User: The target is steroid delta-isomerase from Propionibacteriales: MPTRDQVEATVRQYVDAVGRQDLDATVALFAELARQEDPVGTPPNVGREAIRAFFTRANGVPFTTTLTGPLLVTGDHAAVHFTIEVDTGRAEPMVVRVIDLIRVDEDGLIADLRAVVDAG
The starting nanobody, numbered sequentially along its chain, is: EVQLVESGGGTVQPGGSLRLSCEVSGTDNEENVVGWDRQAPGKQRELVATIYLETLFFYADSVKGRFAISRDKDKNTVYLEMNNLKPEDTAVYYCDVRTSSRGNKPRVHSWGQGTQVTVSS

Backbone model:
């Protein structure tokens, strides 16, 4: 069982790495066989190769992330609320509101991630 | 060269429905943002609906619940389903795309001639 501090640190690092669009740092936070369902209801990305492909496409457009609620932790699970502001070349950015449910493994890596997004 | 061909516009009465289509050619599925803008006479072009990464949907407040954007990647076509149309929806509707840029390539922002939607009482 990871500690509460490990879970919180991993999740905060994840949101930060995503917001910096640091592909290597982002992928390194996932366990080798991690499962990412992003958003929920779509085919999951399984393993670092598939997860890297997902973030490679996402990082092709500038964006930033902002934590917008408390980081909640129970055992090895966390729920994190944040926004993504995507620069689509229009005057106003596209704002995406996200809640990620994340499980962290014994090594402090993300083993499972499921994203609930506001689909407008 | 990226080309966008809009179709499906027309004249309808208030409360009516239309489905707009946009055929996209000249890309290799590198577009990250696809969407619809509109421009009414004497007004600035405004965003109507957009899809980011095939999964994230955004709508202008004025059309939420009435319009639905979708995309068929196999046909390279973007759709806008417009329901419960109102006179204020009268405009030329433009499909647009943004391609992702690796490194320093500029974004590509292309429109066709648009398709007229007129909602008349």
């Amino acid at each position: 069982m990871p500690t509460r501090d490990q879970v919180e640190a991993t999740v905060r690092q994840y949101v930060d790495a995503v917001g910096r669009q640091d592909l290597d740092a982002t992928v390194a936070l996932f366990a080798e066989l991690a499962r990412q369902e992003d958003p929920v209801g779509t085919p999951p990305n399984v393993g670092r190769e598939a997860i890297r492909a997902f973030f490679t496409r996402a990082n092709g457009v500038p964006f930033t992330t902002t934590l917008t609620g408390p980081l909640l932790v129970t055992g090895d699970h966390a729920a994190v609320h944040f926004t993504i502001e995507v620069d689509t070349g229009r005057a106003e950015p596209m704002v995406v509101r996200v809640i990620d449910l994340i499980r962290v493994d014994e090594d402090g890596l993300i083993a499972d991630l499921r994203a609930v997004v506001d689909a407008g | 060269e990226v080309q966008l061909v809009e179709s499906g516009g027309g004249t309808v009465q208030p409360g009516g429905s239309l489905r707009l289509s946009c055929e996209v050619s000249g890309t290799d599925n590198e577009e990250n943002v696809v969407g619809w803008d509109r421009q009414a006479p004497g007004k600035q072009r405004e965003l109507v609906a957009t899809i980011y990464l095939e999964t994230l949907f955004f709508y202008a407040d004025s059309v939420k619940g009435r319009f639905a954007i979708s995309r068929d990647k196999d046909k390279n076509t973007v759709y806008l389903e417009m329901n419960n149309l109102k006179p204020e929806d009268t405009a030329v509707y433009y499909c647009d795309v943004r391609t992702s840029s690796r490194g320093n390539k500029p974004r590509v922002h292309s429109w066709g001639q648009g398709t007229q939607v007129t909602v008349s009482s």

Advisor: All the structures and effects on binding here are computed predictions, not measurements.

User: The first trial changes the binder's serine 100 to glutamine, in CDR3. The serine only grazes the target's Gly60. What happens?

Advisor: Predicted binding is about the same, so the starting design stays. Gln100 rests against Gly60, but that contact seems to add little.

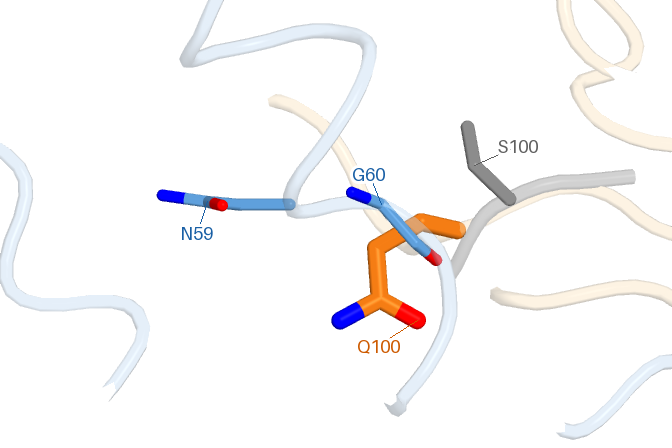
Serine 100 to glutamine near the target's Asn59 and Gly60, with the old side chain gray, the new one orange and target residues blue. Each close-up shows one of several predicted models, with close polar atoms joined by dashes; the text counts only contacts that most of the models share.

User: What about arginine 98 to tyrosine? This CDR3 arginine lies against the target's Thr88 and hydrogen-bonds to its backbone.

Advisor: That is a predicted gain, and it becomes the best design so far. Tyr98 contacts the target's Val61, Asp87, Thr88 and Gly89, while the binder's His109 gains a hydrogen bond to the Gly89 backbone. A broad ring probably covers these loops better than a flexible chain.

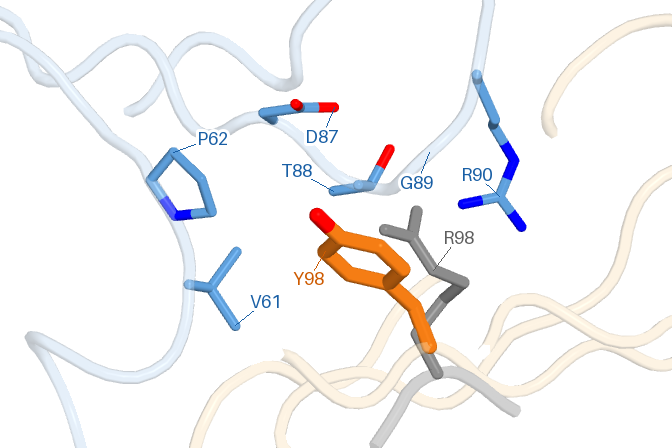
Arginine 98 to tyrosine, with the target's Val61, Pro62 and Asp87 to Arg90.

User: In CDR2, leucine 53 sits against the target's Arg57 and Ala58, and tyrosine 59 brushes its Gly120. What if we change leucine 53 to tyrosine and tyrosine 59 to glutamate?

Advisor: The pair underperforms the best design so far in silico and is dropped. Tyr53 meets the target's Phe54 and Arg57, Glu59 has no lasting contact, and the binder's Glu54 loses its salt bridge to Arg57. The ring may crowd this helix, though the trial cannot separate the changes.

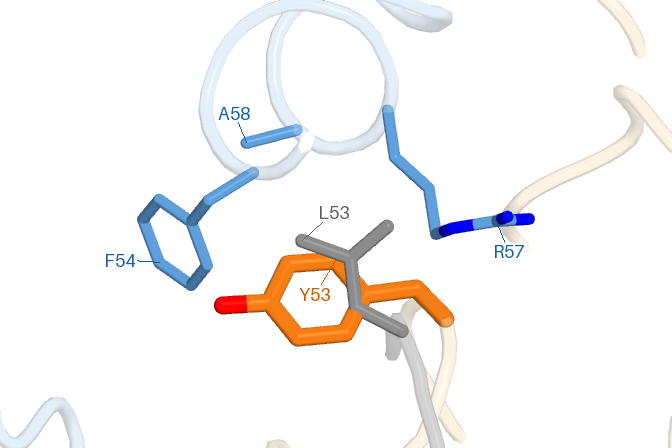
Leucine 53 to tyrosine beside the target's Phe54, Arg57 and Ala58.

User: And leucine 56 to isoleucine, in CDR2? The leucine touches the target's Pro39 and Val117.

Advisor: Computed binding goes up, and Ile56 is carried forward. It keeps Val117 and trades Pro39 for Val96. Branching closer to the backbone may fit these hydrophobic strand residues better, enough to offset lost hydrogen bonds to the target's Gly89 and Gly120.

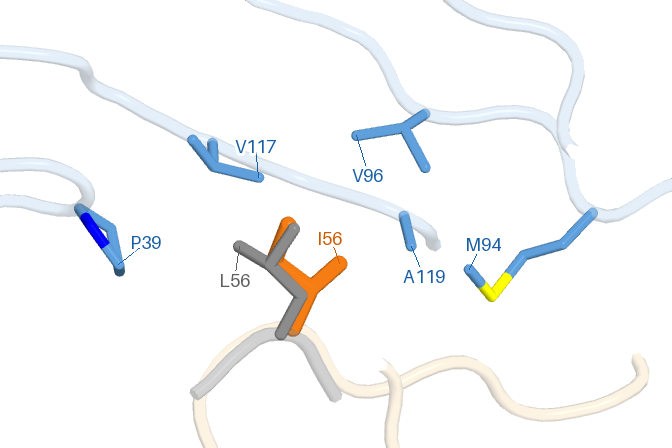
Leucine 56 to isoleucine among the target's Pro39, Met94, Val96 and Val117.

User: Suppose we change glycine 35 to leucine in CDR1 and phenylalanine 58 to leucine in CDR2. The glycine scarcely reaches the target's Arg90, and the phenylalanine lies on its Met94 and Ala119.

Advisor: There is no clear predicted difference, so neither is kept. Leu35 presses against Arg90, but the binder's Asp37 and Leu47 lose their packing there. Leu58 holds Met94 without Ala119. Gains and losses may simply cancel.

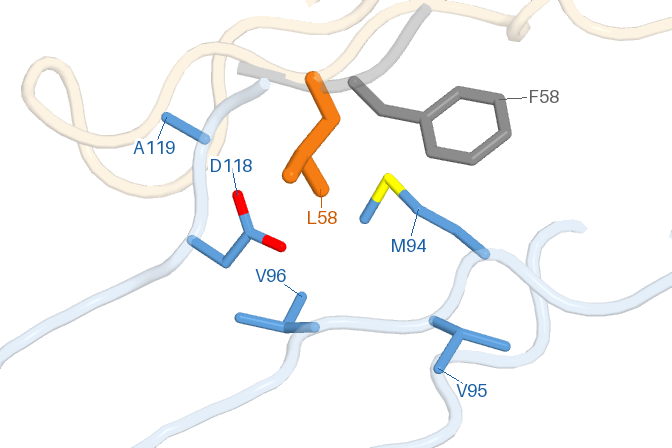
Phenylalanine 58 to leucine near the target's Met94, Val96 and Ala119.

User: Histidine 109, in CDR3, rests on the target's Gly89. How does histidine 109 to serine fare?

Advisor: It roughly ties with the best design so far in silico, and the histidine stays. Ser109 makes no consistent contact with the target, which suggests the histidine contributes little.

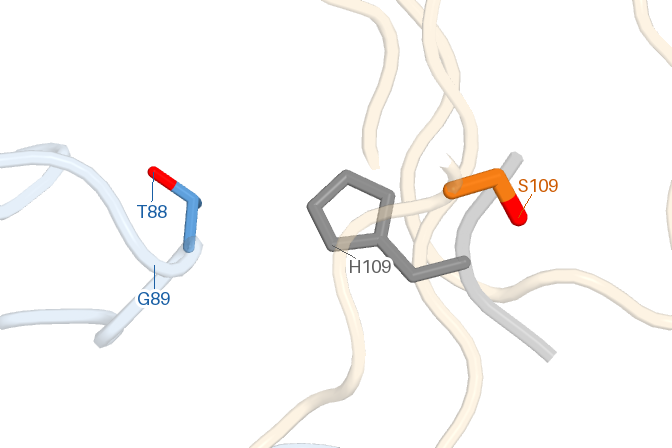
Histidine 109 to serine beside the target's Thr88 and Gly89.

User: What does valine 33 to alanine do? This CDR1 valine leans on the target's Thr88.

Advisor: The variant is a poorer predicted binder and is set aside. Ala33 loses Thr88 and only skims the target's Val61. A lone methyl group probably leaves the space between these loops underfilled.

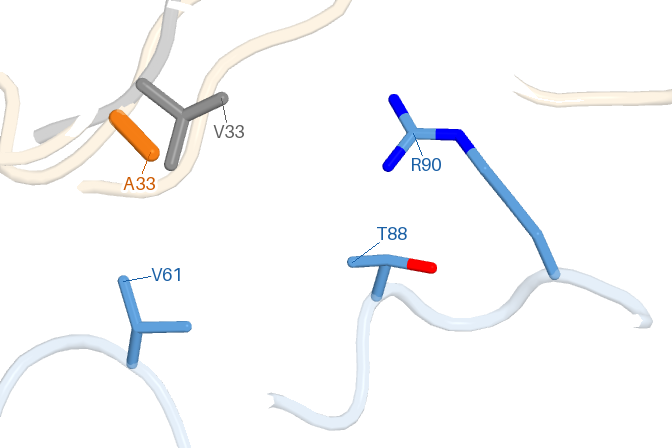
Valine 33 to alanine, with the target's Val61, Thr88 and Arg90.

User: What about leucine 53 to tyrosine by itself, where the leucine meets the target's Arg57 and Ala58?

Advisor: The predicted loss is large, so the leucine stays. No reliable bound arrangement emerges, leaving no new contacts to read. The ring may be too bulky against this helix, although the earlier paired change, made on a different design, costs less.

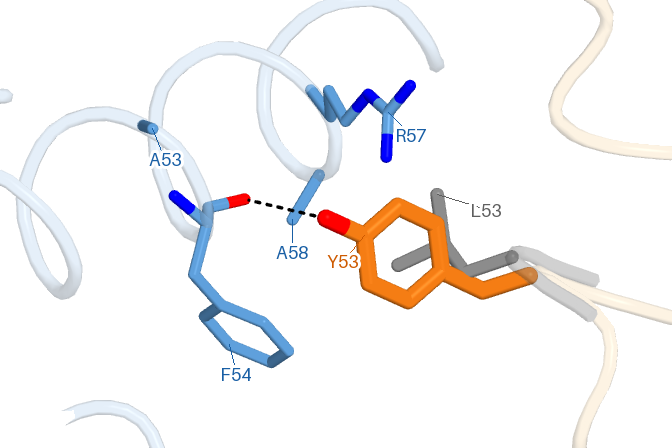
Leucine 53 to tyrosine against the target's Ala53, Phe54, Arg57 and Ala58.

User: Tyrosine 52, in CDR2, hydrogen-bonds to the backbone of the target's Ala58 and touches Val61, Val86 and Met94. What comes of tyrosine 52 to glutamine?

Advisor: This is predicted to destabilize the complex greatly and is discarded. The binder can no longer be placed with confidence. Glutamine can form hydrogen bonds, but presumably lacks the ring's reach and hydrophobic surface.

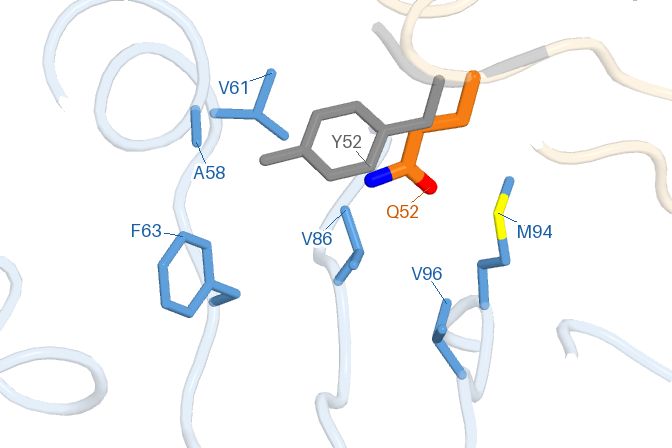
Tyrosine 52 to glutamine among the target's Ala58, Val61, Val86 and Met94.

User: And leucine 53 to glutamine, again replacing the contact with the target's Arg57 and Ala58?

Advisor: Computed binding falls sharply, so Leu53 remains. Here too, the way the proteins meet is uncertain. Glutamine is near leucine in size but polar, so together with the tyrosine result, this suggests the helix favors a side chain that is both compact and hydrophobic.

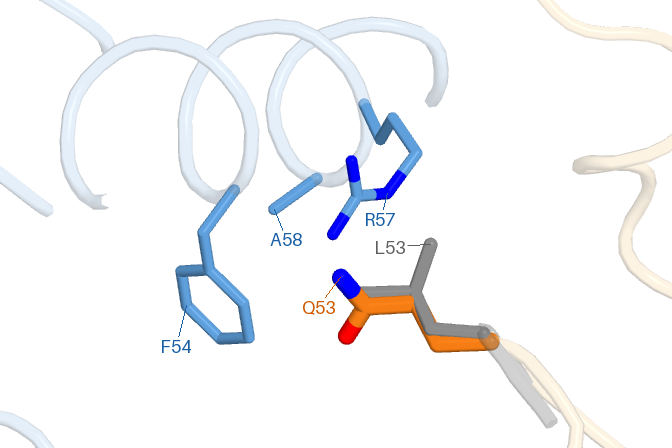
Leucine 53 to glutamine near the target's Phe54, Arg57 and Ala58.

User: What if we change histidine 109 to arginine? The histidine's contact is still the target's Gly89.

Advisor: This is a better predicted binder and becomes the best design so far. Arg109 hydrogen-bonds to the Gly89 backbone and lies along Gly89 and the target's Arg90. Its length probably engages the loop in a way that serine and histidine do not, outweighing the like charge nearby. Elsewhere, the binder's Leu53 gains contact with the target's Phe54.

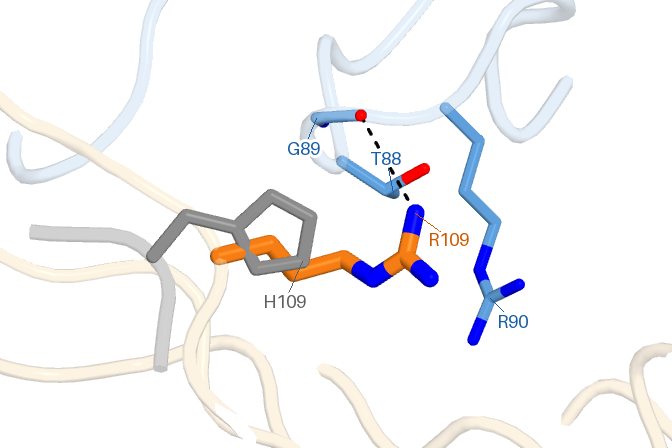
Histidine 109 to arginine by the target's Thr88, Gly89 and Arg90, with the old binder overlaid on the new pose.

User: Consider asparagine 32 to alanine with tyrosine 52 to phenylalanine. The CDR1 asparagine hydrogen-bonds to the backbone of the target's Arg57 and Ala58 and touches Gly60 and Val61. The tyrosine bonds to the Ala58 backbone and touches Val86 and Met94.

Advisor: Together they give a predicted loss and are not kept. Ala32 retains only Val61, while Phe52 contacts Val61 and Met94. Neither side chain can hydrogen-bond to the end of the target's helix, a likely cause, though the trial does not show each one's share.

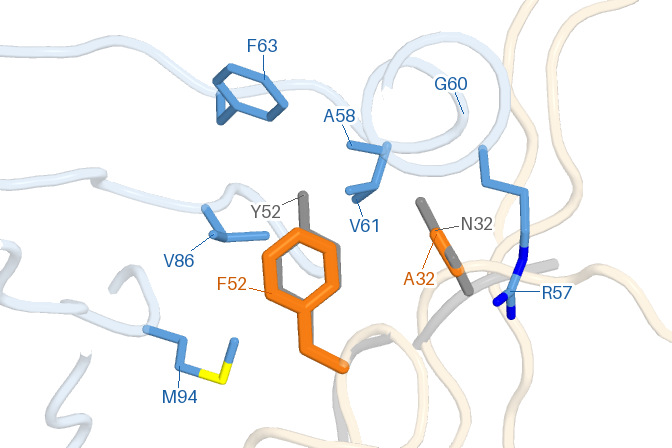
Tyrosine 52 to phenylalanine and asparagine 32 to alanine, with the target's Arg57, Ala58, Val61 and Met94.

User: What about tyrosine 52 to phenylalanine alone, starting from those same contacts with the target's Ala58, Val86 and Met94?

Advisor: It underperforms badly in silico, and the tyrosine stays. Phe52 sits against Val61, Val86 and Met94 but has no hydroxyl for Ala58. Given the glutamine result, the site seems to need both ring and hydroxyl. The contacts do not explain why this costs more than the paired change.

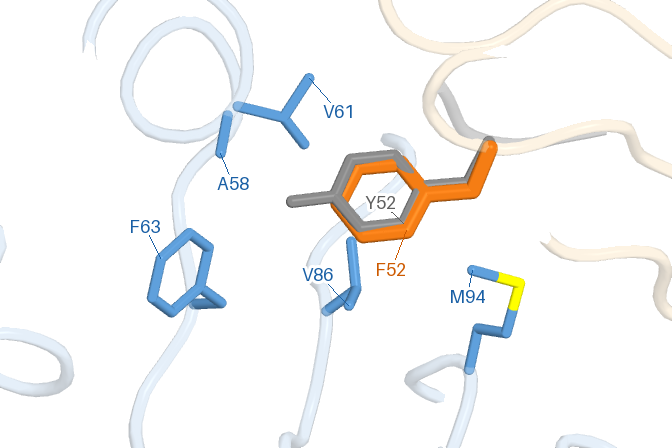
Tyrosine 52 to phenylalanine among the target's Ala58, Val61, Val86 and Met94.

User: How about valine 33 to isoleucine? The valine now touches the target's Val61 and Thr88.

Advisor: Computed binding goes down, so Val33 is retained. Ile33 keeps both contacts, but the binder's Tyr98 loses the target's Gly89, and Leu53 loses Phe54. The extra carbon may nudge the interface apart. Since alanine also loses, valine's size appears to fit best.

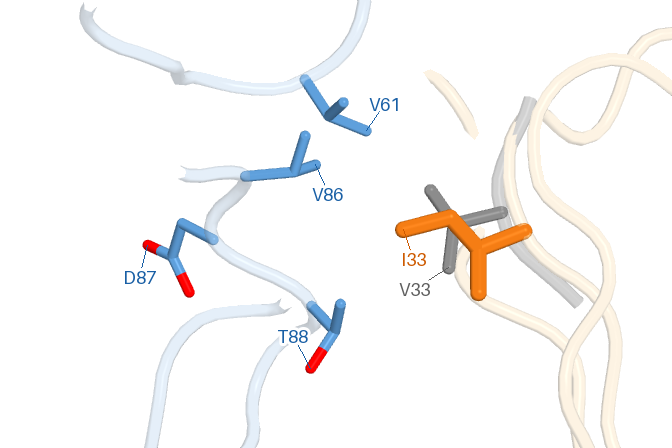
Valine 33 to isoleucine near the target's Val61, Val86, Asp87 and Thr88.

User: What if we change tyrosine 98 to arginine and arginine 109 to tyrosine? The tyrosine covers the target's Val61 and Asp87 to Gly89, hydrogen-bonding to Asp87. The arginine bonds to the Gly89 backbone and touches Arg90.

Advisor: The swap is a far poorer predicted binder and is dropped. Arg98 forms a salt bridge with Asp87 but loses Val61, and Tyr109 merely touches Gly89. Both changes remove a residue that earlier gave a predicted gain, and the salt bridge apparently cannot compensate.

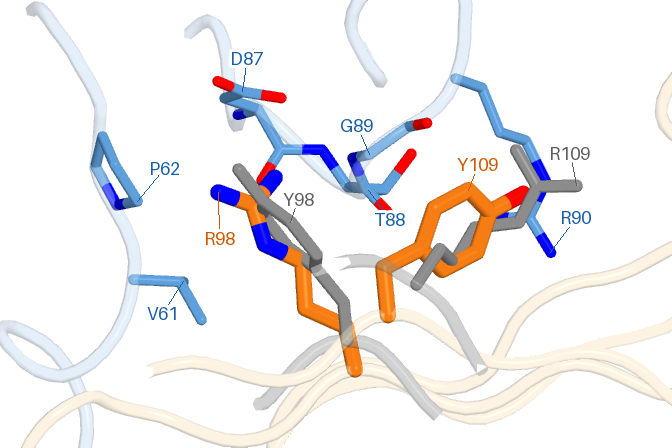
Tyrosine 98 to arginine and arginine 109 to tyrosine, with the target's Val61 and Asp87 to Arg90.

User: And phenylalanine 58 to lysine with serine 100 to arginine? The phenylalanine now just brushes the target's Met94 and Ala119, and the serine has no stable contact.

Advisor: The pair is predicted to stabilize the complex, and both are kept. Lys58 lies against Met94 and Ala119, and the binder's Thr50 regains Met94, while Arg100 finds no steady partner. Lysine's flexible carbon chain may settle here better than a ring, but neither change is tested alone, so neither can take the credit.

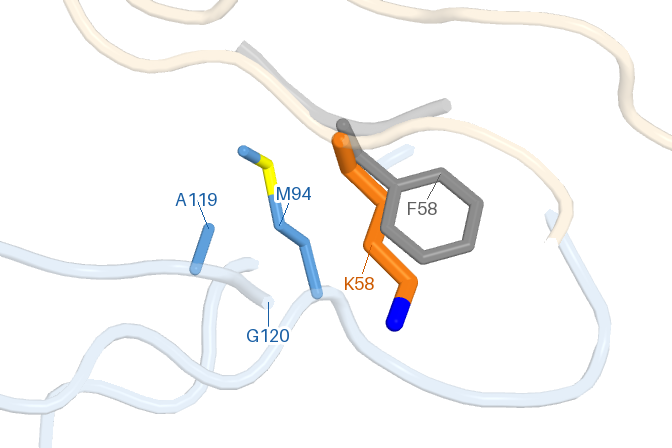
Phenylalanine 58 to lysine beside the target's Met94, Ala119 and Gly120.

User: Which design is best overall?

Advisor: That last one, which carries Ile56, Lys58, Tyr98, Arg100 and Arg109. It is a far better predicted binder than the start, with a confidently modelled interface.

Its sequence is: EVQLVESGGGTVQPGGSLRLSCEVSGTDNEENVVGWDRQAPGKQRELVATIYLETIFKYADSVKGRFAISRDKDKNTVYLEMNNLKPEDTAVYYCDVYTRSRGNKPRVRSWGQGTQVTVSS

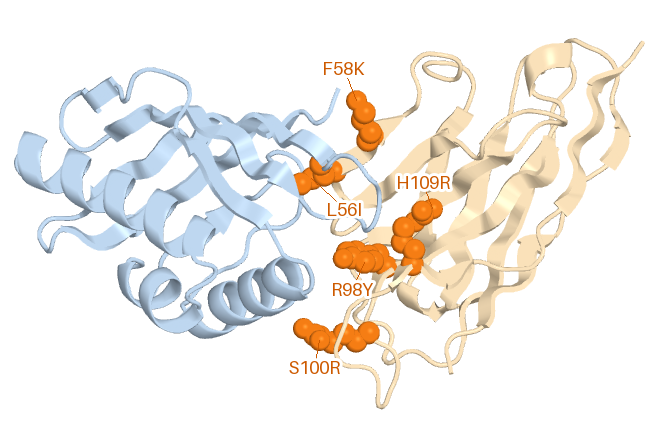
The whole final complex, with the target pale blue, the binder pale orange and side chains that differ from the start as orange spheres.

User: So what does this target want from a binder?

Advisor: The predictions favor a close fit around the target's helix at Phe54 to Ala58 and the hydrophobic patch beside it. The binder's Tyr52 supplies a ring for Val61, Val86 and Met94 and a hydroxyl for the Ala58 backbone. Leu53 gives the helix a compact hydrophobic partner, and Ile56 suits Val96 and Val117.

At the target's Asp87 to Arg90 loop, they favor valine at binder position 33, tyrosine at 98 and arginine at 109. The modelled complex also retains Asn32's hydrogen bond to the target's Arg57 backbone, and salt bridges from the binder's Glu30 and Glu54 to Arg57 and from Asp37 and Asp96 to Arg90, though none of these residues is tested alone. Positions 58 and 100 appear more tolerant.

The predictions argue against removing the ring or hydroxyl at 52, putting a bulky or polar side chain at 53, shrinking or enlarging 33, and swapping the residues at 98 and 109.